The binder, a 126-residue nanobody, covered a surface of a bacterial glutaredoxin formed by loops and neighbouring helices, where hydrophobic side chains lie among charged ones. All structures and binding outcomes were computed, not measured.

Target sequence: MSKKVYVYALSTCVHCKNTKKFLEEEGIEYDHVDVDQLTGDEREKVVNEIKEYNPKLSFPTLVVDGEKVIVGLQKDEIKEACGK

Starting binder, numbered sequentially rather than by an antibody scheme: EVQLVESGGGLVQAGDSLRLSCTASGRTSSIYAVAWFRQAPGKEREFVSVIILLIDATDYADSVRGRFSISADSAKNTVYLQMNSLKPEDTAVYYCAVLEDYGYSDVRDENVYDHWGQGTQVTVSS

The predicted pose of the binder on its target:
Amino acid sequence: MSKKVYVYALSTCVHCKNTKKFLEEEGIEYDHVDVDQLTGDEREKVVNEIKEYNPKLSFPTLVVDGEKVIVGLQKDEIKEACGK
Amino acid sequence: EVQLVESGGGLVQAGDSLRLSCTASGRTSSIYAVAWFRQAPGKEREFVSVIILLIDATDYADSVRGRFSISADSAKNTVYLQMNSLKPEDTAVYYCAVLEDYGYSDVRDENVYDHWGQGTQVTVSS
């Protein structure tokens, strides 16, 4: 488990749900945040974090080991980044 | 279906302020983002500002950042663009647009927007 994936998501987003399913099916450990479920300063902070990784502000946005950014459910790219 | 009505355009002097309004009607519960675009004579239409309603996230083109402010009043189904410190370069037809997507589109890309208003003219004289 040398790779850590973080998923910026929306709770109502189908692409985000499919991405979580894909990660689980591939046995890839991940954490996530559903940004629409945050409020106040916490949501503002997370939105600003996403903008730094993905200026398009689109979902899902995946960050691998705090370095590599993958936008959307890019199955082959995710597998490559995580050594699958 | 969503229908959009813009208002608030006009002729002003450099340094003045204007507030544009975009009021939505119809199936407004499906609106994900509301954006302003503008088109000056002889130029391509360009992104100005966006608000993503679900997460209250805003973004601005660099040319207007710090001068323009976007906000929403959900009770009135209205999005506002407050334009301060206006310059002659801000002269354009301003369009409001609605995106019904649930988050995977580039909200700065005019081609992803589903519904458009007819535009309101803003003219800034020097």
């Amino acid at each position: 488990m040398s790779k850590k994936v973080y998923v910026y998501a929306l709770s109502t987003c189908v692409h985000c749900k499919n991405t979580k399913k894909f990660l689980e099916e591939e046995g890839i450990e991940y954490d996530h945040v559903d940004v629409d479920q945050l409020t106040g300063d916490e949501r503002e902070k997370v939105v600003n974090e996403i903008k730094e990784y993905n200026p398009k502000l689109s979902f899902p946005t995946l960050v691998v080991d705090g370095e590599k950014v993958i936008v959307g459910l890019q199955k082959d790219e995710i597998k490559e980044a995580c050594g699958k | 279906e969503v229908q959009l009505v813009e208002s608030g355009g006009g002729l002003v002097q450099a340094g003045d302020s204007l507030r544009l309004s975009c009021t939505a009607s119809g199936r407004t519960s499906s609106i994900y983002a509301v954006a302003w675009f503008r088109q000056a004579p002889g130029k391509e239409r360009e992104f100005v500002s966006v608000i993503i309603l679900l997460i209250d996230a805003t973004d601005y083109a660099d040319s207007v950042r710090g001068r323009f402010s976007i906000s929403a009043d959900s009770a009135k189904n209205t999005v506002y663009l407050q334009m301060n410190s206006l310059k002659p370069e801000d002269t354009a037809v301003y369009y409001c647009a609605v995106l019904e997507d649930y988050g995977y589109s580039d909200v700065r890309d005019e081609n992803v927007y589903d519904h458009w208003g007819q535009g309101t003219q803003v003219t800034v004289s020097s």

In CDR1, binder Y32 rested on target L10. In CDR2, I52, L54 and A57 lay against target L57, D36 and V47, respectively, and I55 against target V35, D36, R43 and F59. Binder L54 and I55 made backbone hydrogen bonds to target R43, and T58 made one to target K51. In CDR3, G103 hydrogen-bonded to target F59, backbone to backbone, while Y104 and D106 met target H15 and K56. Substitutions always refer to the binder.

## Variant 1: L54K/I55N

In our computational screen, L54K/I55N was predicted to weaken binding greatly. No reliable pose emerged. Both CDR2 side chains became polar, which probably suited the hydrophobic site around target V35 and F59 poorly, even though lysine might have paired with target D36.

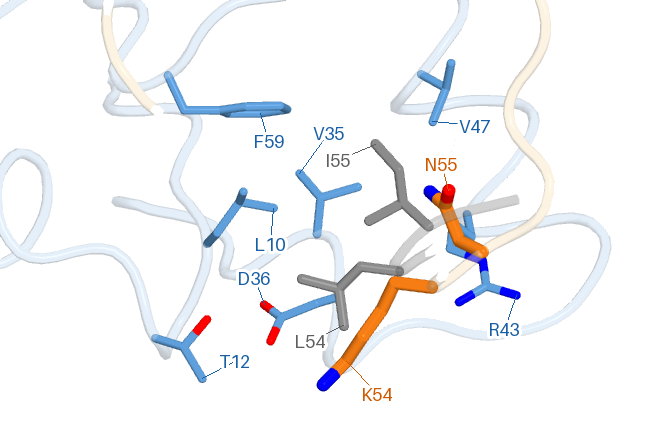
L54K/I55N laid onto the earlier pose near target V35, D36, R43 and F59, with old side chains gray, new ones orange and target residues blue. In every panel, a dashed line is a polar contact in that particular model; the description keeps to bonds found in a majority of the models.

## Variant 2: L54F/D59E

We rated L54F/D59E a heavy loser for predicted binding. The binder could not be placed with confidence. Phenylalanine may have been too bulky where leucine had met target D36, while glutamate lengthened an acidic CDR2 side chain that had only grazed target P55. The two effects could not be separated.

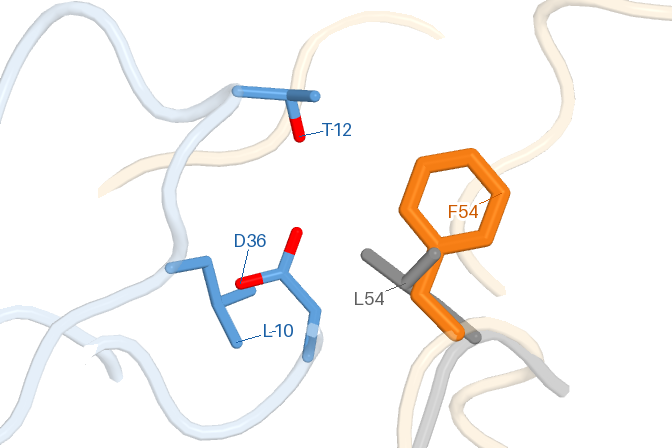
L54F near target L10, T12 and D36.

## Variant 3: Y102H/R108P

The Y102H/R108P variant was expected to leave the binder far less able to bind. Its pose was uncertain. The original CDR3 residues had made only glancing contacts, Y102 with target L10, T12 and C13 and R108 with target P55, so lost packing explained little. Proline may have distorted the loop.

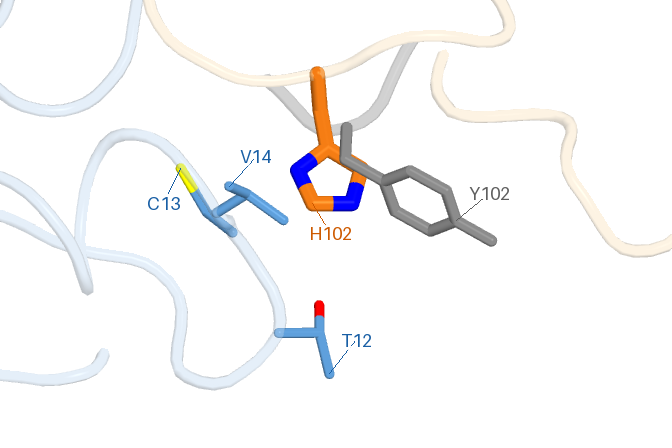
Y102H near target T12, C13 and V14.

## Variant 4: G103L/S105Y

The binder carrying G103L/S105Y fell far short of the best design so far in modelled binding. It had no dependable pose. G103 had bonded to the backbone of target F59, a close approach that a side chain could obstruct. Tyrosine also added bulk where serine had brushed target K56 and S58.

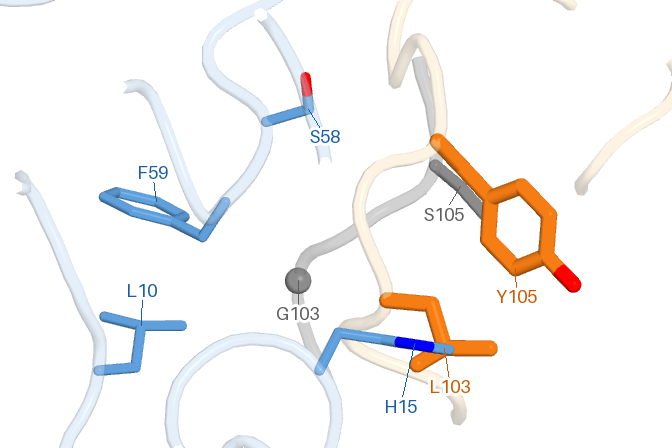
G103L/S105Y laid onto the earlier pose near target L10, H15, S58 and F59.

## Variant 5: I55Y/Y104L

For I55Y/Y104L, the predicted binding outlook was strongly negative. No convincing complex formed in the model. I55 had fitted among four target residues, where a large phenolic ring might not be accommodated, and leucine replaced the aromatic partner of target H15. Either could have contributed.

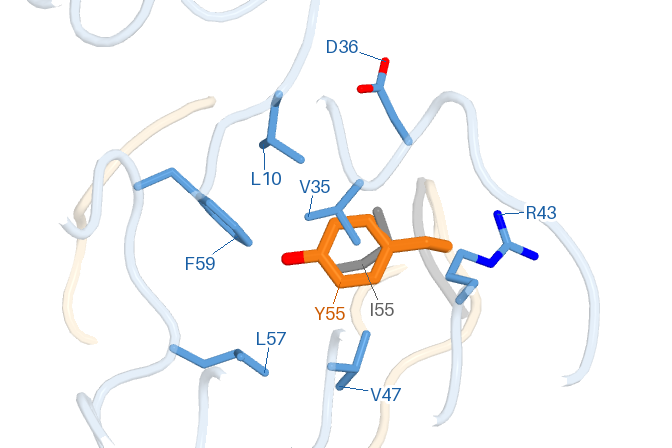
I55Y laid onto the earlier pose near target V35, D36, R43 and F59.

## Variant 6: G103D/D106Q

Introduced into the binder, G103D/D106Q severely compromised computed affinity. The placement was again unreliable. Aspartate put a charged side chain at the backbone contact with target F59, and glutamine removed a negative charge that had plausibly complemented target K56.

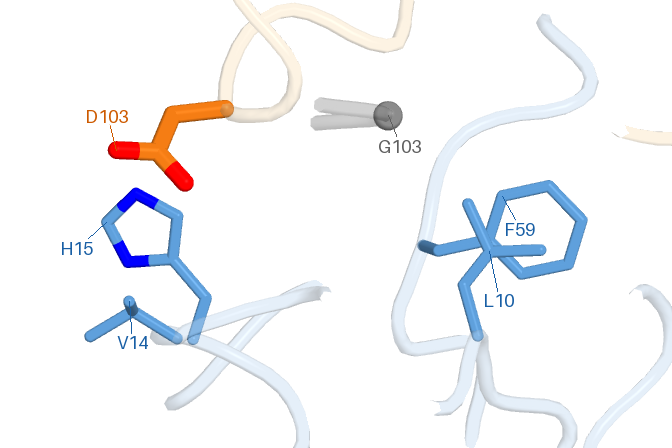
G103D laid onto the earlier pose near target L10, V14, H15 and F59.

## Variant 7: T58E/Y104W

In the screen, T58E/Y104W was predicted to weaken binding. Binder E58 kept the backbone hydrogen bond to target K51, and W104 still lay against target H15. The contacts therefore did not explain the decline, and an acid near the lysine together with a larger ring brought no net benefit.

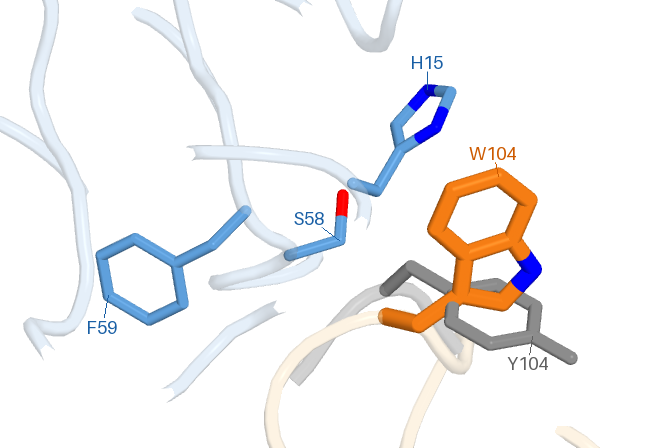
Y104W near target H15, S58 and F59.

## Variant 8: S105L/V107D

We judged S105L/V107D a loser by a wide margin in predicted binding. No trustworthy pose was obtained. Both original residues had only skimmed target K56, with S105 also near target S58. Their importance may have lain in shaping CDR3, which a new acid near the lysine would not necessarily preserve.

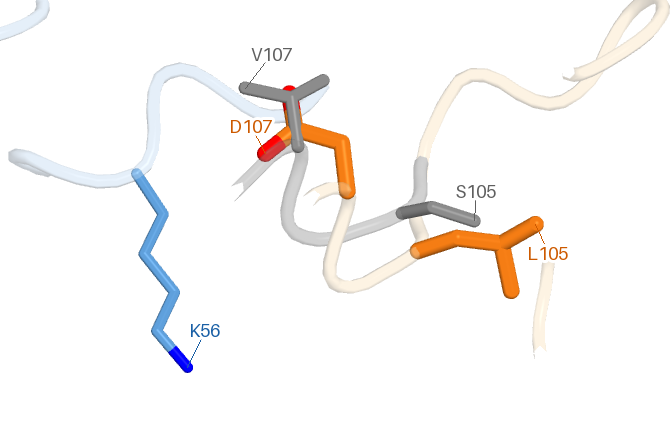
S105L/V107D near target K56.

## Variant 9: Y32R/I55L

Y32R/I55L was expected to leave the binder much less able to engage the target. The model settled on no clear pose. Arginine replaced the ring resting on hydrophobic target L10, while leucine kept the size of I55 but shifted its branch point, perhaps spoiling the fit against target V35 and F59.

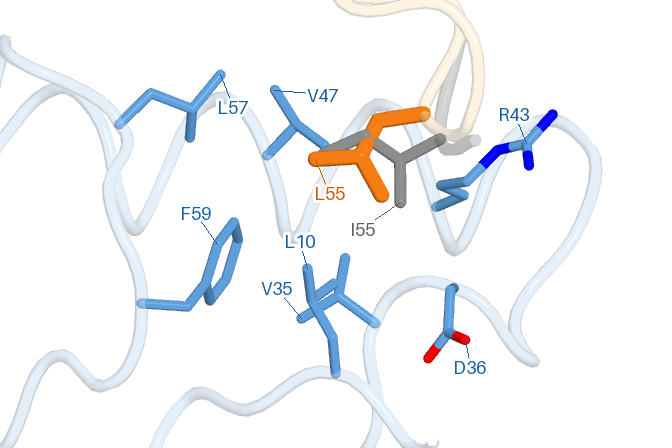
I55L near target V35, D36, R43 and F59.

## Variant 10: D59L/Y104L

The binder carrying D59L/Y104L outperformed the best design so far in modelled binding. Where aspartate had merely grazed target P55, binder L59 packed against target K51 and L57, plausibly because leucine suits both another leucine and the hydrocarbon stem of lysine. L104 maintained contact with target H15, and binder R108 gained packing on target K56.

Both substitutions were carried forward, although neither was tested alone. The tolerance of Y104L here suggested that I55Y had been the larger problem in variant 5.

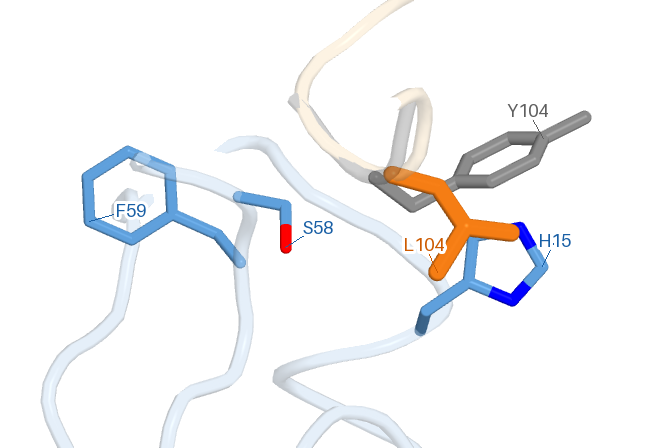
Y104L near target H15, S58 and F59.

## Variant 11: Y102L/G103W

The computed binding outlook for Y102L/G103W was sharply negative. Y102 had packed on target T12 in the best design so far, whereas L102 only brushed target F59. W103 reached target H15 but lost the backbone bond to target F59, and binder L54 lost a contact with target L10. As with leucine and aspartate, a side chain at position 103 appeared to disrupt the interface.

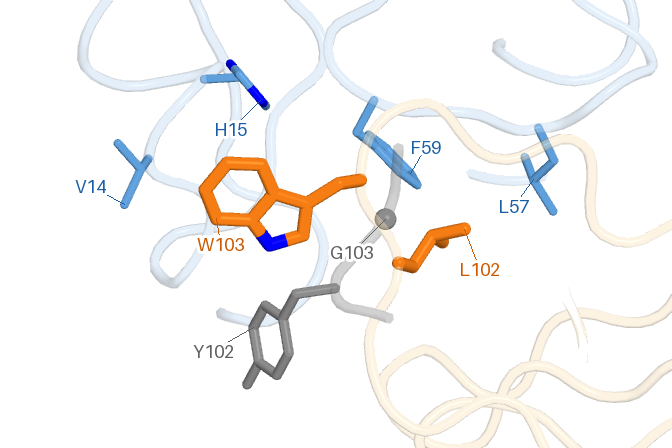
Y102L/G103W near target V14, H15, L57 and F59, with the old binder laid onto the new pose.

## Variant 12: Y102I/L104Y

Introduced together, Y102I/L104Y greatly improved predicted affinity. I102 retained the packing on target T12 and extended it to target C13, suggesting that a compact, branched side chain fitted this loop well. Position 104 returned to tyrosine, still against target H15, where a ring may offer broader contact than leucine. The gain could not be assigned to either substitution, and both were carried forward alongside D59L.

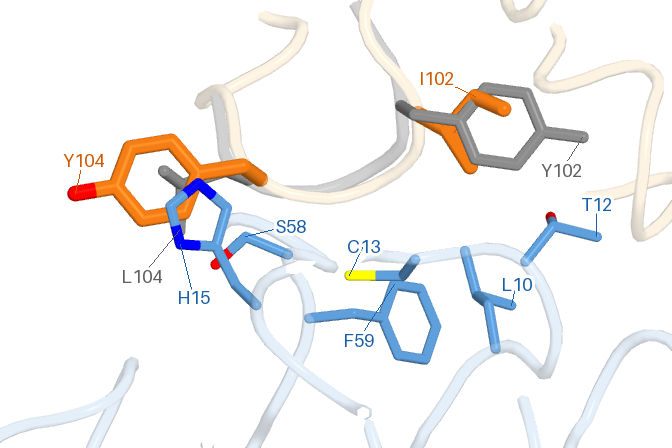
Y102I/L104Y near target T12, C13, H15 and F59.

## Variant 13: S105L/D106G

Our screen predicted that S105L/D106G would weaken binding substantially. L105 grazed target S58 just as serine had, but G106 made no lasting contact where aspartate had met target K56. Binder R108 also lost its packing on that lysine, and G103 its bond to target F59. Removing the acid and adding flexibility may have loosened CDR3, though S105L could also have contributed.

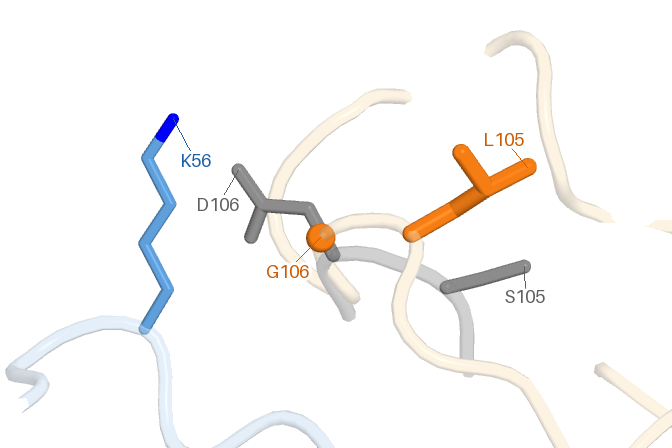
S105L/D106G near target K56.

## Variant 14: I55L/S105G

We counted I55L/S105G a major loser for modelled binding. L55 kept isoleucine's contacts with target V35, D36, R43 and F59 and added target L10, while G105 still brushed target S58. The only contact lost was between binder I102 and target T12. This hardly explained so large a decline, although subtler changes in fit or loop flexibility were possible.

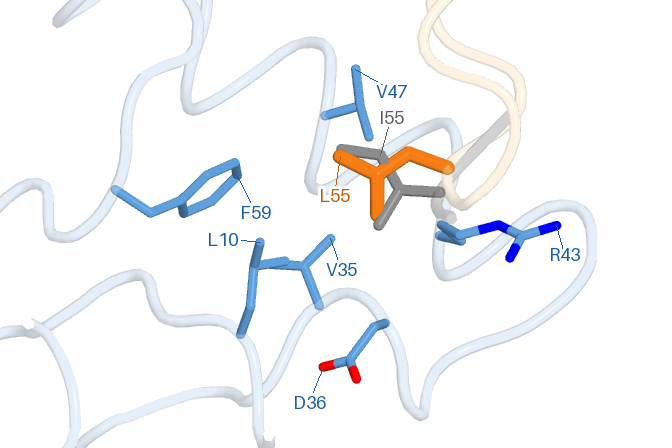
I55L near target L10, V35, D36, R43 and F59.

## Variant 15: I55Y/R108L

The I55Y/R108L variant was expected to be far less able to bind. As in variant 5, tyrosine at position 55 came with an unresolved pose, consistent with limited room beside target V35 and F59. Leucine also replaced the arginine that had packed on target K56, so the cause remained ambiguous.

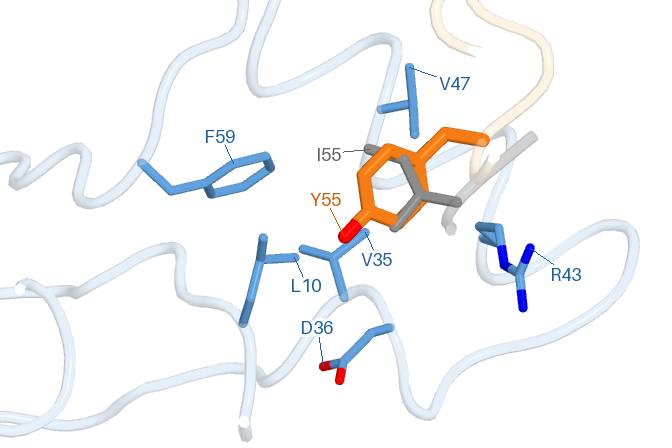
I55Y near target V35, D36, R43 and F59.

## Variant 16: Y32V/T58Q

With Y32V/T58Q, the binder greatly underperformed the best design so far in computed binding. V32 lost the contact with target L10, probably being too short to reach it, whereas Q58 preserved the backbone bond to target K51. Binder I55 gained packing on target V47, but G103 lost its bond to target F59, suggesting a shift across the interface.

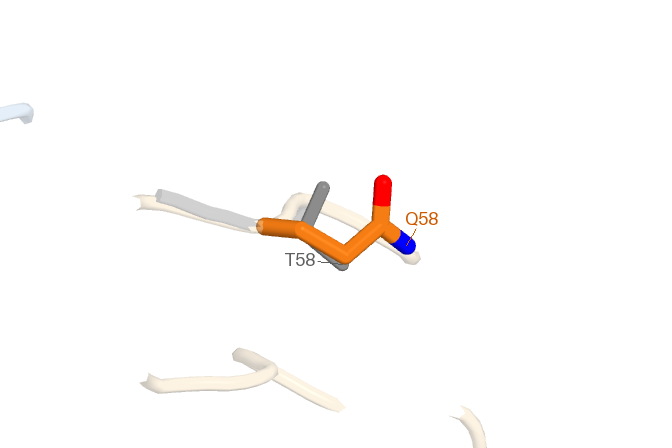
T58Q, with no target residue close enough to be drawn.

## Variant 17: Y32R/Y104S

For Y32R/Y104S, the predicted binding outlook was very unfavorable. R32 made no stable contact in place of tyrosine's packing on target L10. S104 formed a backbone bond with target F59 but gave up target H15, and binder I102 lost target T12. One added hydrogen bond apparently could not offset the loss of two aromatic side chains.

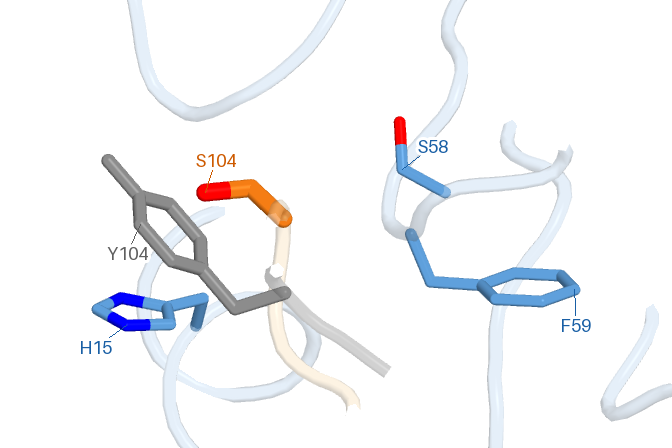
Y104S near target H15, S58 and F59.

## The overall best design

Variant 12 was the best overall, differing from the start by D59L/Y102I. Its interface was modelled with confidence, and its predicted binding was far stronger than that of the starting binder.

Final sequence: EVQLVESGGGLVQAGDSLRLSCTASGRTSSIYAVAWFRQAPGKEREFVSVIILLIDATLYADSVRGRFSISADSAKNTVYLQMNSLKPEDTAVYYCAVLEDIGYSDVRDENVYDHWGQGTQVTVSS

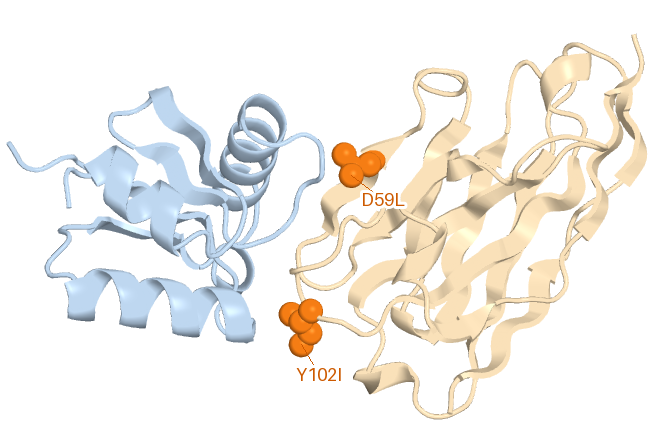
The whole final complex, with the target pale blue, the binder pale orange and the side chains that differ from the start as orange spheres.

## What the target favored

Because substitutions came in pairs, preferences at single positions remained inferences. In CDR2, the predictions favored aliphatic side chains: I55 against target V35, D36 and F59, L54 against target L10 and D36, I52 against target L57, and L59 against target K51 and L57. Binder A57 covered target V47, while backbone hydrogen bonds tied I55 and T58 to target R43 and K51. In CDR1, they favored the Y32 ring on target L10.

In CDR3, the predictions favored compact, hydrophobic I102 against target T12 and C13, and glycine at 103 for the backbone bond to target F59. Target H15 was best served by tyrosine at 104, with leucine tolerated, and target K56 by acidic D106 with R108 alongside.

The predictions argued against any of the tested side chains at 103, polar or aromatic replacements at 54 and 55, and loss of Y32, S105 or D106. Even leucine at 55 appeared only in much poorer variants. The favored designs preserved the backbone hydrogen bonds and added hydrophobic packing at positions that had initially made only light contact.